The starting design is a 76-residue minibinder modelled against a thioesterase domain-containing protein from Strophariaceae. Its two helices meet a largely hydrophobic helical surface, while its first strand follows a loop near the target's N-terminus.

Target sequence: MSTPNKHWPALSELSPDDSLHISPEAISRISGNAPLSIKEAAVLWYRLLGFRGEKGFGYAVRRRLEVKEVAVEPSPDDPEKLSAKMVCELEVVPDMCNAEGVLSHGCMAGLMDEGSAIALLLMRLTEGGDHVIGVSQTLNVFFHHPAPGVGSRIRIVNRSVSTQDEVGCCQSEIWDIQNHRLIVTGSQLQMMPSTPAPSAGKNQD

Starting design: GVKVQAKQTPTSITAKLTNLDYAKYKKMFGNYLDDEELFFFFAVLALDRPPEDFDFVSGDYDPDTQILIVKLRFKN

Co-folded model of the target and the binder:
Amino acid sequence: MSTPNKHWPALSELSPDDSLHISPEAISRISGNAPLSIKEAAVLWYRLLGFRGEKGFGYAVRRRLEVKEVAVEPSPDDPEKLSAKMVCELEVVPDMCNAEGVLSHGCMAGLMDEGSAIALLLMRLTEGGDHVIGVSQTLNVFFHHPAPGVGSRIRIVNRSVSTQDEVGCCQSEIWDIQNHRLIVTGSQLQMMPSTPAPSAGKNQD
Amino acid sequence: GVKVQAKQTPTSITAKLTNLDYAKYKKMFGNYLDDEELFFFFAVLALDRPPEDFDFVSGDYDPDTQILIVKLRFKN
Repeated sequence: MSTPNKHWPALSELSPDDSLHISPEAISRISGNAPLSIKEAAVLWYRLLGFRGEKGFGYAVRRRLEVKEVAVEPSPDDPEKLSAKMVCELEVVPDMCNAEGVLSHGCMAGLMDEGSAIALLLMRLTEGGDHVIGVSQTLNVFFHHPAPGVGSRIRIVNRSVSTQDEVGCCQSEIWDIQNHRLIVTGSQLQMMPSTPAPSAGKNQD
Repeated sequence: GVKVQAKQTPTSITAKLTNLDYAKYKKMFGNYLDDEELFFFFAVLALDRPPEDFDFVSGDYDPDTQILIVKLRFKN
């Protein structure tokens, strides 16, 4: 057992009380009926998804994304059918934009890919499943209005649609908040992965 | 909640995270991240720095004290 360094004079103190932004106070400000553990999972998974693979937008975008609502709600068409919803907001910054200074299609596709996958995970967790995100099989995206530029706020609404054994379906839409416009919608089919050994999977993926 | 202290040299940074219930996060992410990757992730989050700035050197977690110490080397 290693002995941690018990005396740490800070060269610069970096220690706000909620350095990971996962305190009960921070998580409790997220609206919606989901338990705190599900809200925490939503926040952390969004931050983690890009860590293992190449994404179109880096850590800074994922760090700034604000989870605003996490809920598990009855379907309007069938009260016995539940759906997870995760609503996020984000200010558009230059890193997210194409050469013309507007929010890029790649960034929007990445946000929807990750957000809808997390919504599906949250539904599976609510059903008693494990913390396992599936592998995207398809992502269909439909653009409806021009994307906004730097300084605009967008809202990403993510929903689980269905869970079946090893298959799941989920959806996202992105809104331009200031102009009250639906920018893009998308849907995704996911398959649960084979369960690799964690160390072995690291070398083969 | 989780607190961080850091000690920095021109080539490295060492982060000390306290009040970290690591077992909870290992349960949440252990199917996807090994211990070193998860140590790195929490250090980067706590330091509020891009992971691209660093190489992971080492990490040590003591479950009795709930303290994680992570050593990172600056890239470039």

Binder Phe29 and Phe41 share target Leu48, and salt bridges link binder Lys24 and Asp48 to target Glu40 and Arg63, respectively. All structures and binding effects here are computed, not measured. Each mutant is made from and compared with the baseline, the best design so far.

In the binder's first helix, Tyr25 hydrogen-bonds to target Glu40 and joins Met28 and Phe29 against target Leu44. Is the combination of Tyr25 to Ala, Met28 to Tyr and Phe29 to Ile predicted to be affinity-enhancing, affinity-reducing or neutral?

Strongly affinity-reducing in the prediction, with no reliable placement on the target. Reshaping three neighbors at once probably disrupts their shared hydrophobic patch.

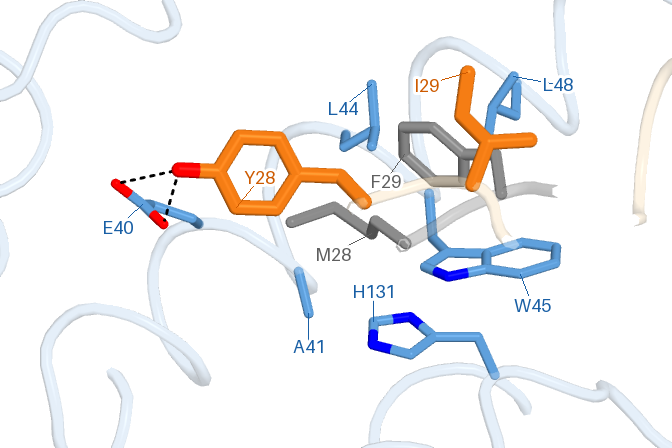
Met28 to Tyr and Phe29 to Ile near target Leu44, Trp45 and Leu48, with old side chains gray, new ones orange and target residues blue. The close-ups each come from a single predicted structure, whose polar contacts are dashed; the text goes by what most predictions agree on, which may be fewer bonds.

In the second helix, Glu36 makes no lasting contact and Phe42 rests on target Leu20; loop residue Glu52 grazes target Tyr59. Do Glu36 to Pro, Phe42 to Leu and Glu52 to Lys leave predicted binding better or worse?

Better, and this becomes the baseline. Leu42 still meets target Leu20, while Pro36 and Lys52 make no lasting contact. The binder shifts, bringing Gln5 onto target Trp8 and Tyr25 onto target Leu20. That repositioning may help, but no single mutation can be credited.

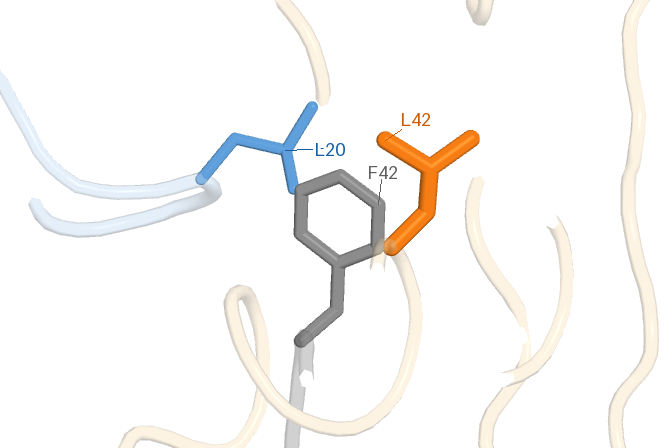
Phe42 to Leu beside target Leu20.

Lys7, on the first strand, lies against target Trp8, while the helical Phe29 and Phe41 together cover target Leu44, Trp45, Arg47, Leu48 and Phe51. With Lys7 to Tyr, Phe29 to Tyr and Phe41 to Ser, is the binder predicted to bind more tightly?

No; predicted binding is far weaker, and no dependable complex emerges. Removing one ring and adding a hydroxyl to another probably suits this oily surface poorly.

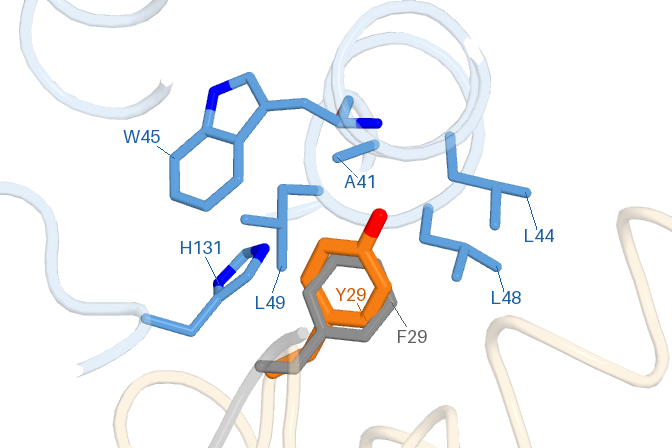
Phe29 to Tyr near target Leu44, Trp45 and Leu48.

In the second helix, Ala46 skims target Leu20 and Leu47 has no regular partner; Pro51, in the following loop, sits on target Phe51. Are Ala46 to Leu, Leu47 to Tyr and Pro51 to Phe likely to harm predicted binding?

Yes, likely very harmful. Leu46 reaches target Ser19, Tyr47 brushes target Leu14 and Phe51 keeps the proline's partner. However, the binder moves, and Met28 and Asn31 lose contacts. The added bulk may displace it.

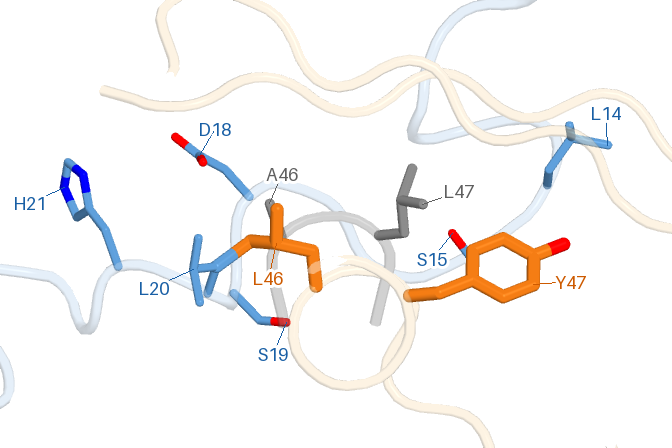
Ala46 to Leu and Leu47 to Tyr near target Leu14, Ser19 and Leu20.

Leu17, on the second strand, grazes target Leu20. In the loops, Asn31 touches target Asp130 and His131, and Lys52 has no steady partner. How do Leu17 to Ile, Asn31 to Lys and Lys52 to Glu compare with the baseline?

The mutant probably outperforms it and is carried forward. Lys31 forms a salt bridge with target Asp130 and leans on target Val132. In the shifted complex, Tyr32 hydrogen-bonds to the backbone of target Ile133. Ile17 loses its contact, and the restored Glu52 brushes target Tyr59. The new charge pair is a plausible explanation, though it is not tested alone.

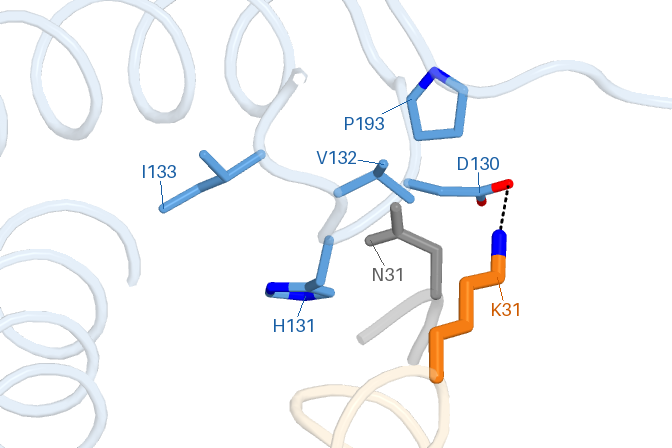
Asn31 to Lys beside target Asp130, His131 and Val132.

Leu72 and Phe74, on the fourth strand, have no lasting contact with the target. Would Leu72 to Val with Phe74 to Leu be classed as affinity-enhancing, affinity-reducing or neutral?

Affinity-enhancing in the prediction, so both enter the baseline. Neither new residue engages the target, so contacts do not explain the gain. The binder's own packing may be involved.

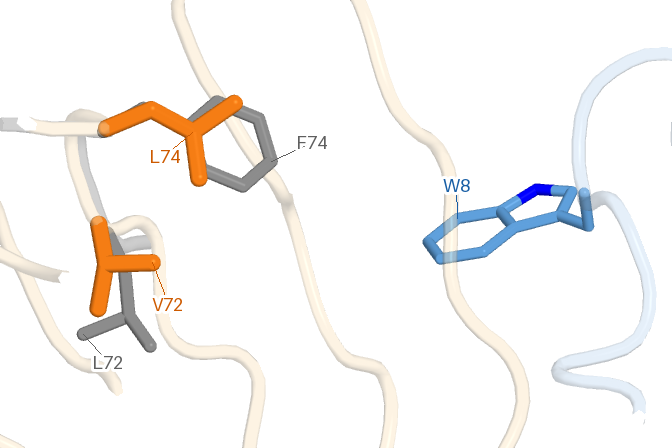
Phe74 to Leu and Leu72 to Val, shown with target Trp8.

Lys3, on the first strand, lightly touches target Pro16 and Ser19, and Pro51 nestles against target Phe51 and Tyr59. Is predicted binding better or worse after Lys3 to Leu and Pro51 to Ile?

Much worse. Ile51 keeps both aromatic partners, and Leu3 skims target Asp17 and Asp18, but Val2 and Val4 lose their hold on target Ser19. Leucine may suit those acidic neighbors poorly, or the loop may need proline's rigidity.

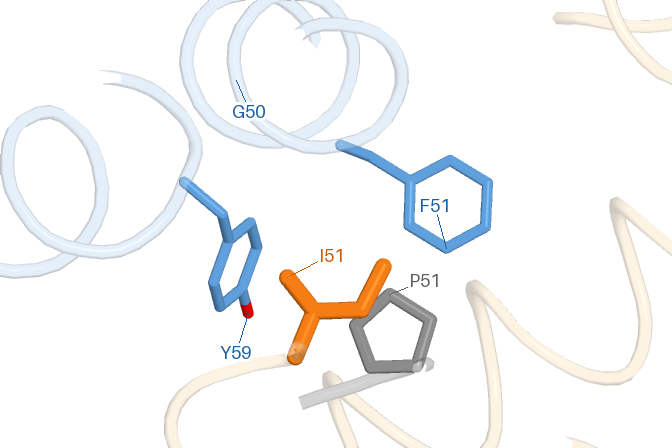
Pro51 to Ile beside target Phe51 and Tyr59.

Lys7 lies along target Trp8, and Met28 spans target Leu44 and His131. Do Lys7 to Arg and Met28 to Leu tighten predicted binding?

No; it is predicted to be weaker. Arg7 trades Trp8 for target Leu11, Leu28 keeps only target His131, and Lys16 also leaves target Trp8. Two hydrogen bonds gained elsewhere apparently cannot offset the lost packing.

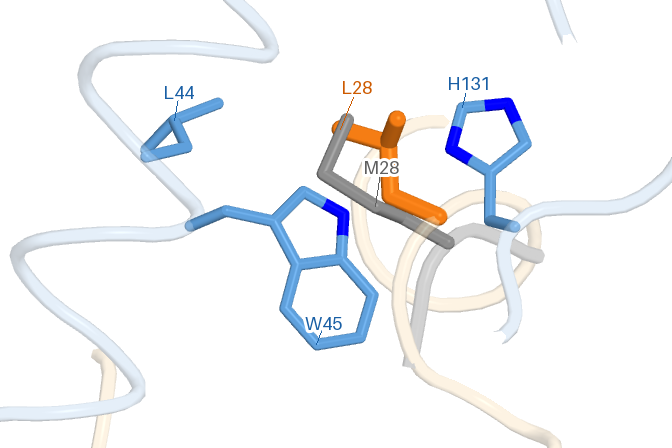
Met28 to Leu near target Leu44, Trp45 and His131.

In the second helix, Phe40 meets target Phe51, and Leu45 reaches target Leu20, Ile22 and Arg47. Are Phe40 to Tyr and Leu45 to Val expected to harm binding?

Yes, likely harmful. Tyr40 retains its partner, but Val45 touches only target Arg47. Valine is probably too short to reach the two aliphatic residues, and predicted binding falls despite new polar contacts from Tyr25 and Asp48.

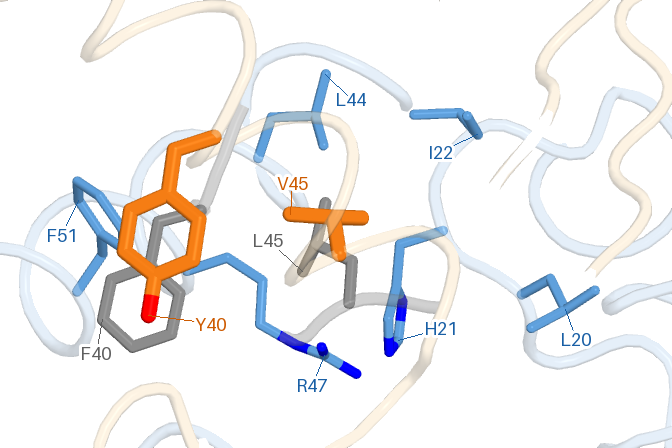
Leu45 to Val and Phe40 to Tyr near target Leu20, Ile22, Arg47 and Phe51.

On the first strand, Gln5 rests on target Trp8 and Gln8 grazes target Pro9; Leu45 still spans target Leu20, Ile22 and Arg47. How does a mutant with Gln5 to Ser, Gln8 to Phe and Leu45 to Val fare?

It probably underperforms the baseline by a wide margin, and its placement is uncertain. Shortening residue 5 may compound the packing lost at position 45, though Phe8 could also contribute.

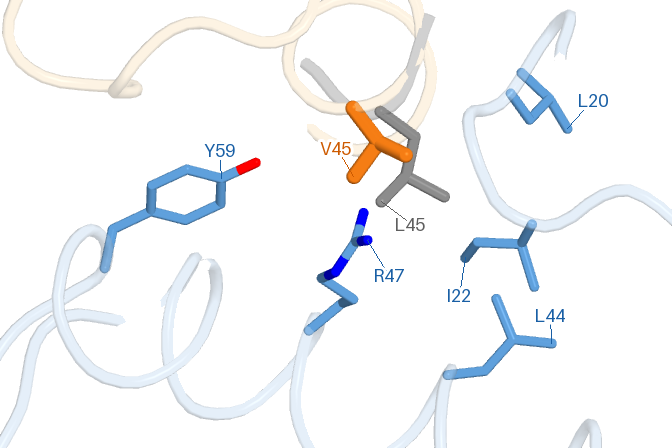
Leu45 to Val, laid onto the baseline's pose, near target Leu20, Ile22 and Arg47.

Val4, on the first strand, fits against target Leu14 and Ser19, while Phe29 covers target Leu44, Trp45 and Leu48. Does Val4 to His with Phe29 to Met enhance, reduce or preserve predicted affinity?

It sharply reduces predicted affinity, leaving no trustworthy binding arrangement. All three replacements for Phe29 share this result, suggesting that its flat, nonpolar ring matters, although each comes with other mutations.

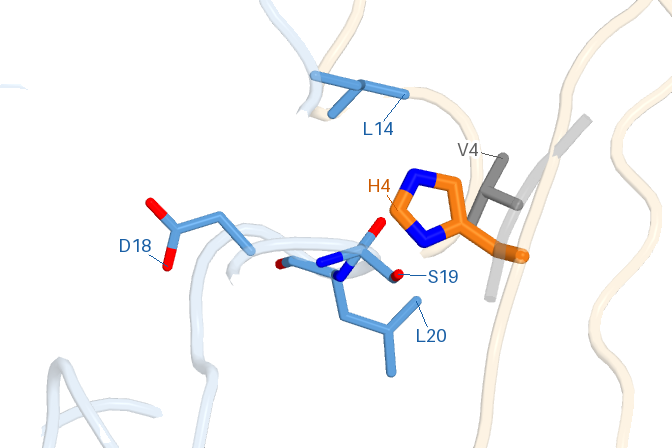
Val4 to His, laid onto the baseline's pose, near target Leu14 and Ser19.

Ala15, on the second strand, has no regular target partner, and loop residue Arg49 skims target Tyr59. Do Ala15 to Val and Arg49 to Lys make predicted binding better or worse?

Worse. Val15 stays clear of the target, and Lys49 gains a backbone hydrogen bond to target Tyr59. However, Val44 leaves that ring, and Val2 loses its hydrogen bond to target Ser19. These losses may outweigh the gain.

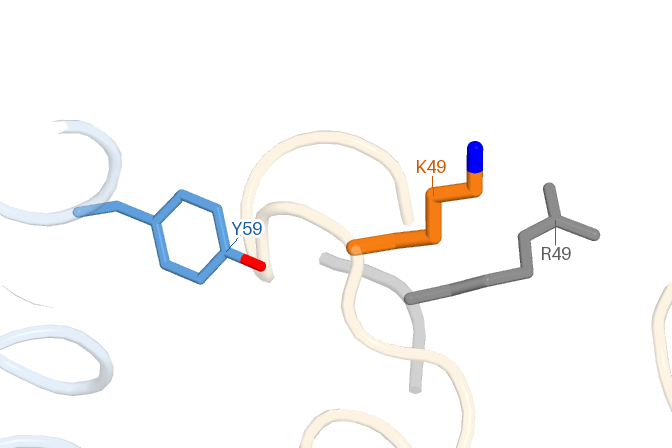
Arg49 to Lys beside target Tyr59.

Ile17 makes no lasting contact, Leu42 grazes target Leu20, and Ala46 lies just within reach of target Leu14, Ser19, Leu20 and His21. Is tighter binding predicted for Ile17 to Phe, Leu42 to Met and Ala46 to Ile?

No; predicted binding is much weaker. Ile46 presses on target Leu20, while Phe17 and Met42 find no steady partner. The binder shifts, separating Val2 and Val4 from target Ser19. Position 46 may have little spare room.

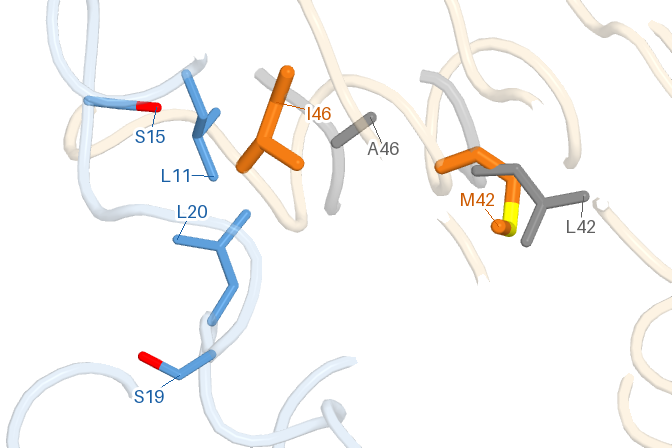
Ala46 to Ile and Leu42 to Met near target Ser19 and Leu20.

Ala46 borders the target loop around Ser19, and Pro51 meets target Phe51 and Tyr59. Are Ala46 to Ser and Pro51 to Leu likely to hurt predicted binding?

Yes, likely severely. Ser46 only brushes target Ser19, Leu51 loses target Tyr59, and the binder moves, giving up contacts at target Ser19 and Trp8. Serine is small, so bulk alone cannot explain every setback at position 46. The site may prefer a small nonpolar residue, or losing proline may dominate here.

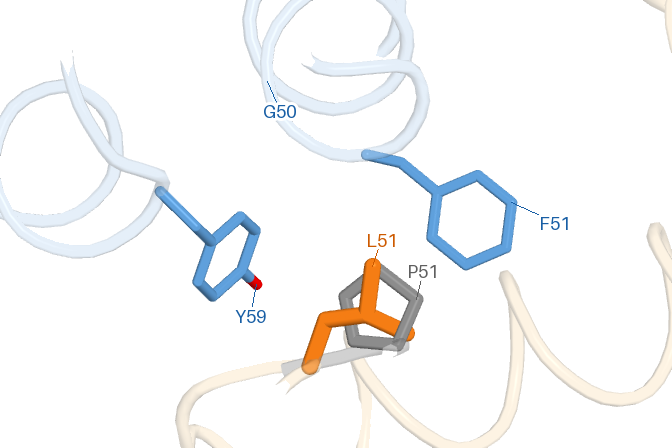
Pro51 to Leu near target Phe51 and Tyr59.

Lys16, on the second strand, lies against target Trp8. In the loops, Leu33 touches target Leu48 and Phe51, and Asp48 contacts target His21 and pairs with target Arg63. How do Lys16 to Glu, Leu33 to Phe and Asp48 to Glu measure up against the baseline?

The mutant probably underperforms it greatly. Phe33 adds target Arg52 and Glu48 keeps the salt bridge, but Glu16 leaves target Trp8. The binder shifts, and Val2, Val4 and Lys7 lose contacts too. Lysine's long, positive side chain plausibly suits tryptophan better than glutamate does.

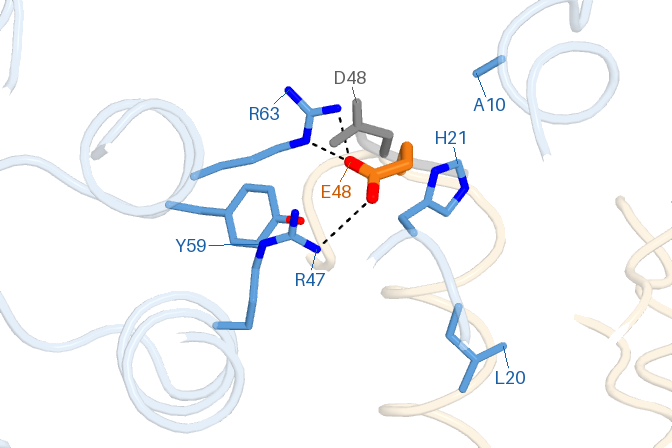
Asp48 to Glu near target His21, Tyr59 and Arg63.

The best design carries Leu17 to Ile, Asn31 to Lys, Glu36 to Pro, Phe42 to Leu, Leu72 to Val and Phe74 to Leu. It is predicted to bind far better than the start, with a confidently modelled interface.

Final design: GVKVQAKQTPTSITAKITNLDYAKYKKMFGKYLDDPELFFFLAVLALDRPPEDFDFVSGDYDPDTQILIVKVRLKN

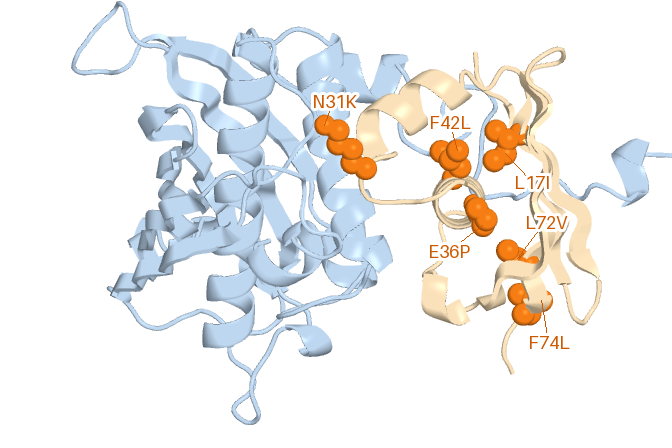
The final complex, with the target pale blue, the binder pale orange and side chains that differ from the start as orange spheres.

For this target, the predictions favor a hydrophobic center. Binder Met28, Phe29, Tyr32, Leu33, Phe40 and Phe41 cover target Leu44, Trp45, Leu48 and Phe51, while Leu45 reaches target Leu20 and Ile22. At the edges, they favor positive Lys24 and Lys31 opposite target Glu40 and Asp130, and negative Asp48 opposite target Arg63. They also favor Lys7 and Lys16 on target Trp8, compact Val2 and Val4 beside target Ser19, and Pro51 against target Phe51 and Tyr59.

Although no mutation is tested alone, the predictions argue against replacing binder Phe29, Ala46 or Pro51, shortening Leu45, or gaining a local contact at the cost of those with target Trp8 and Ser19.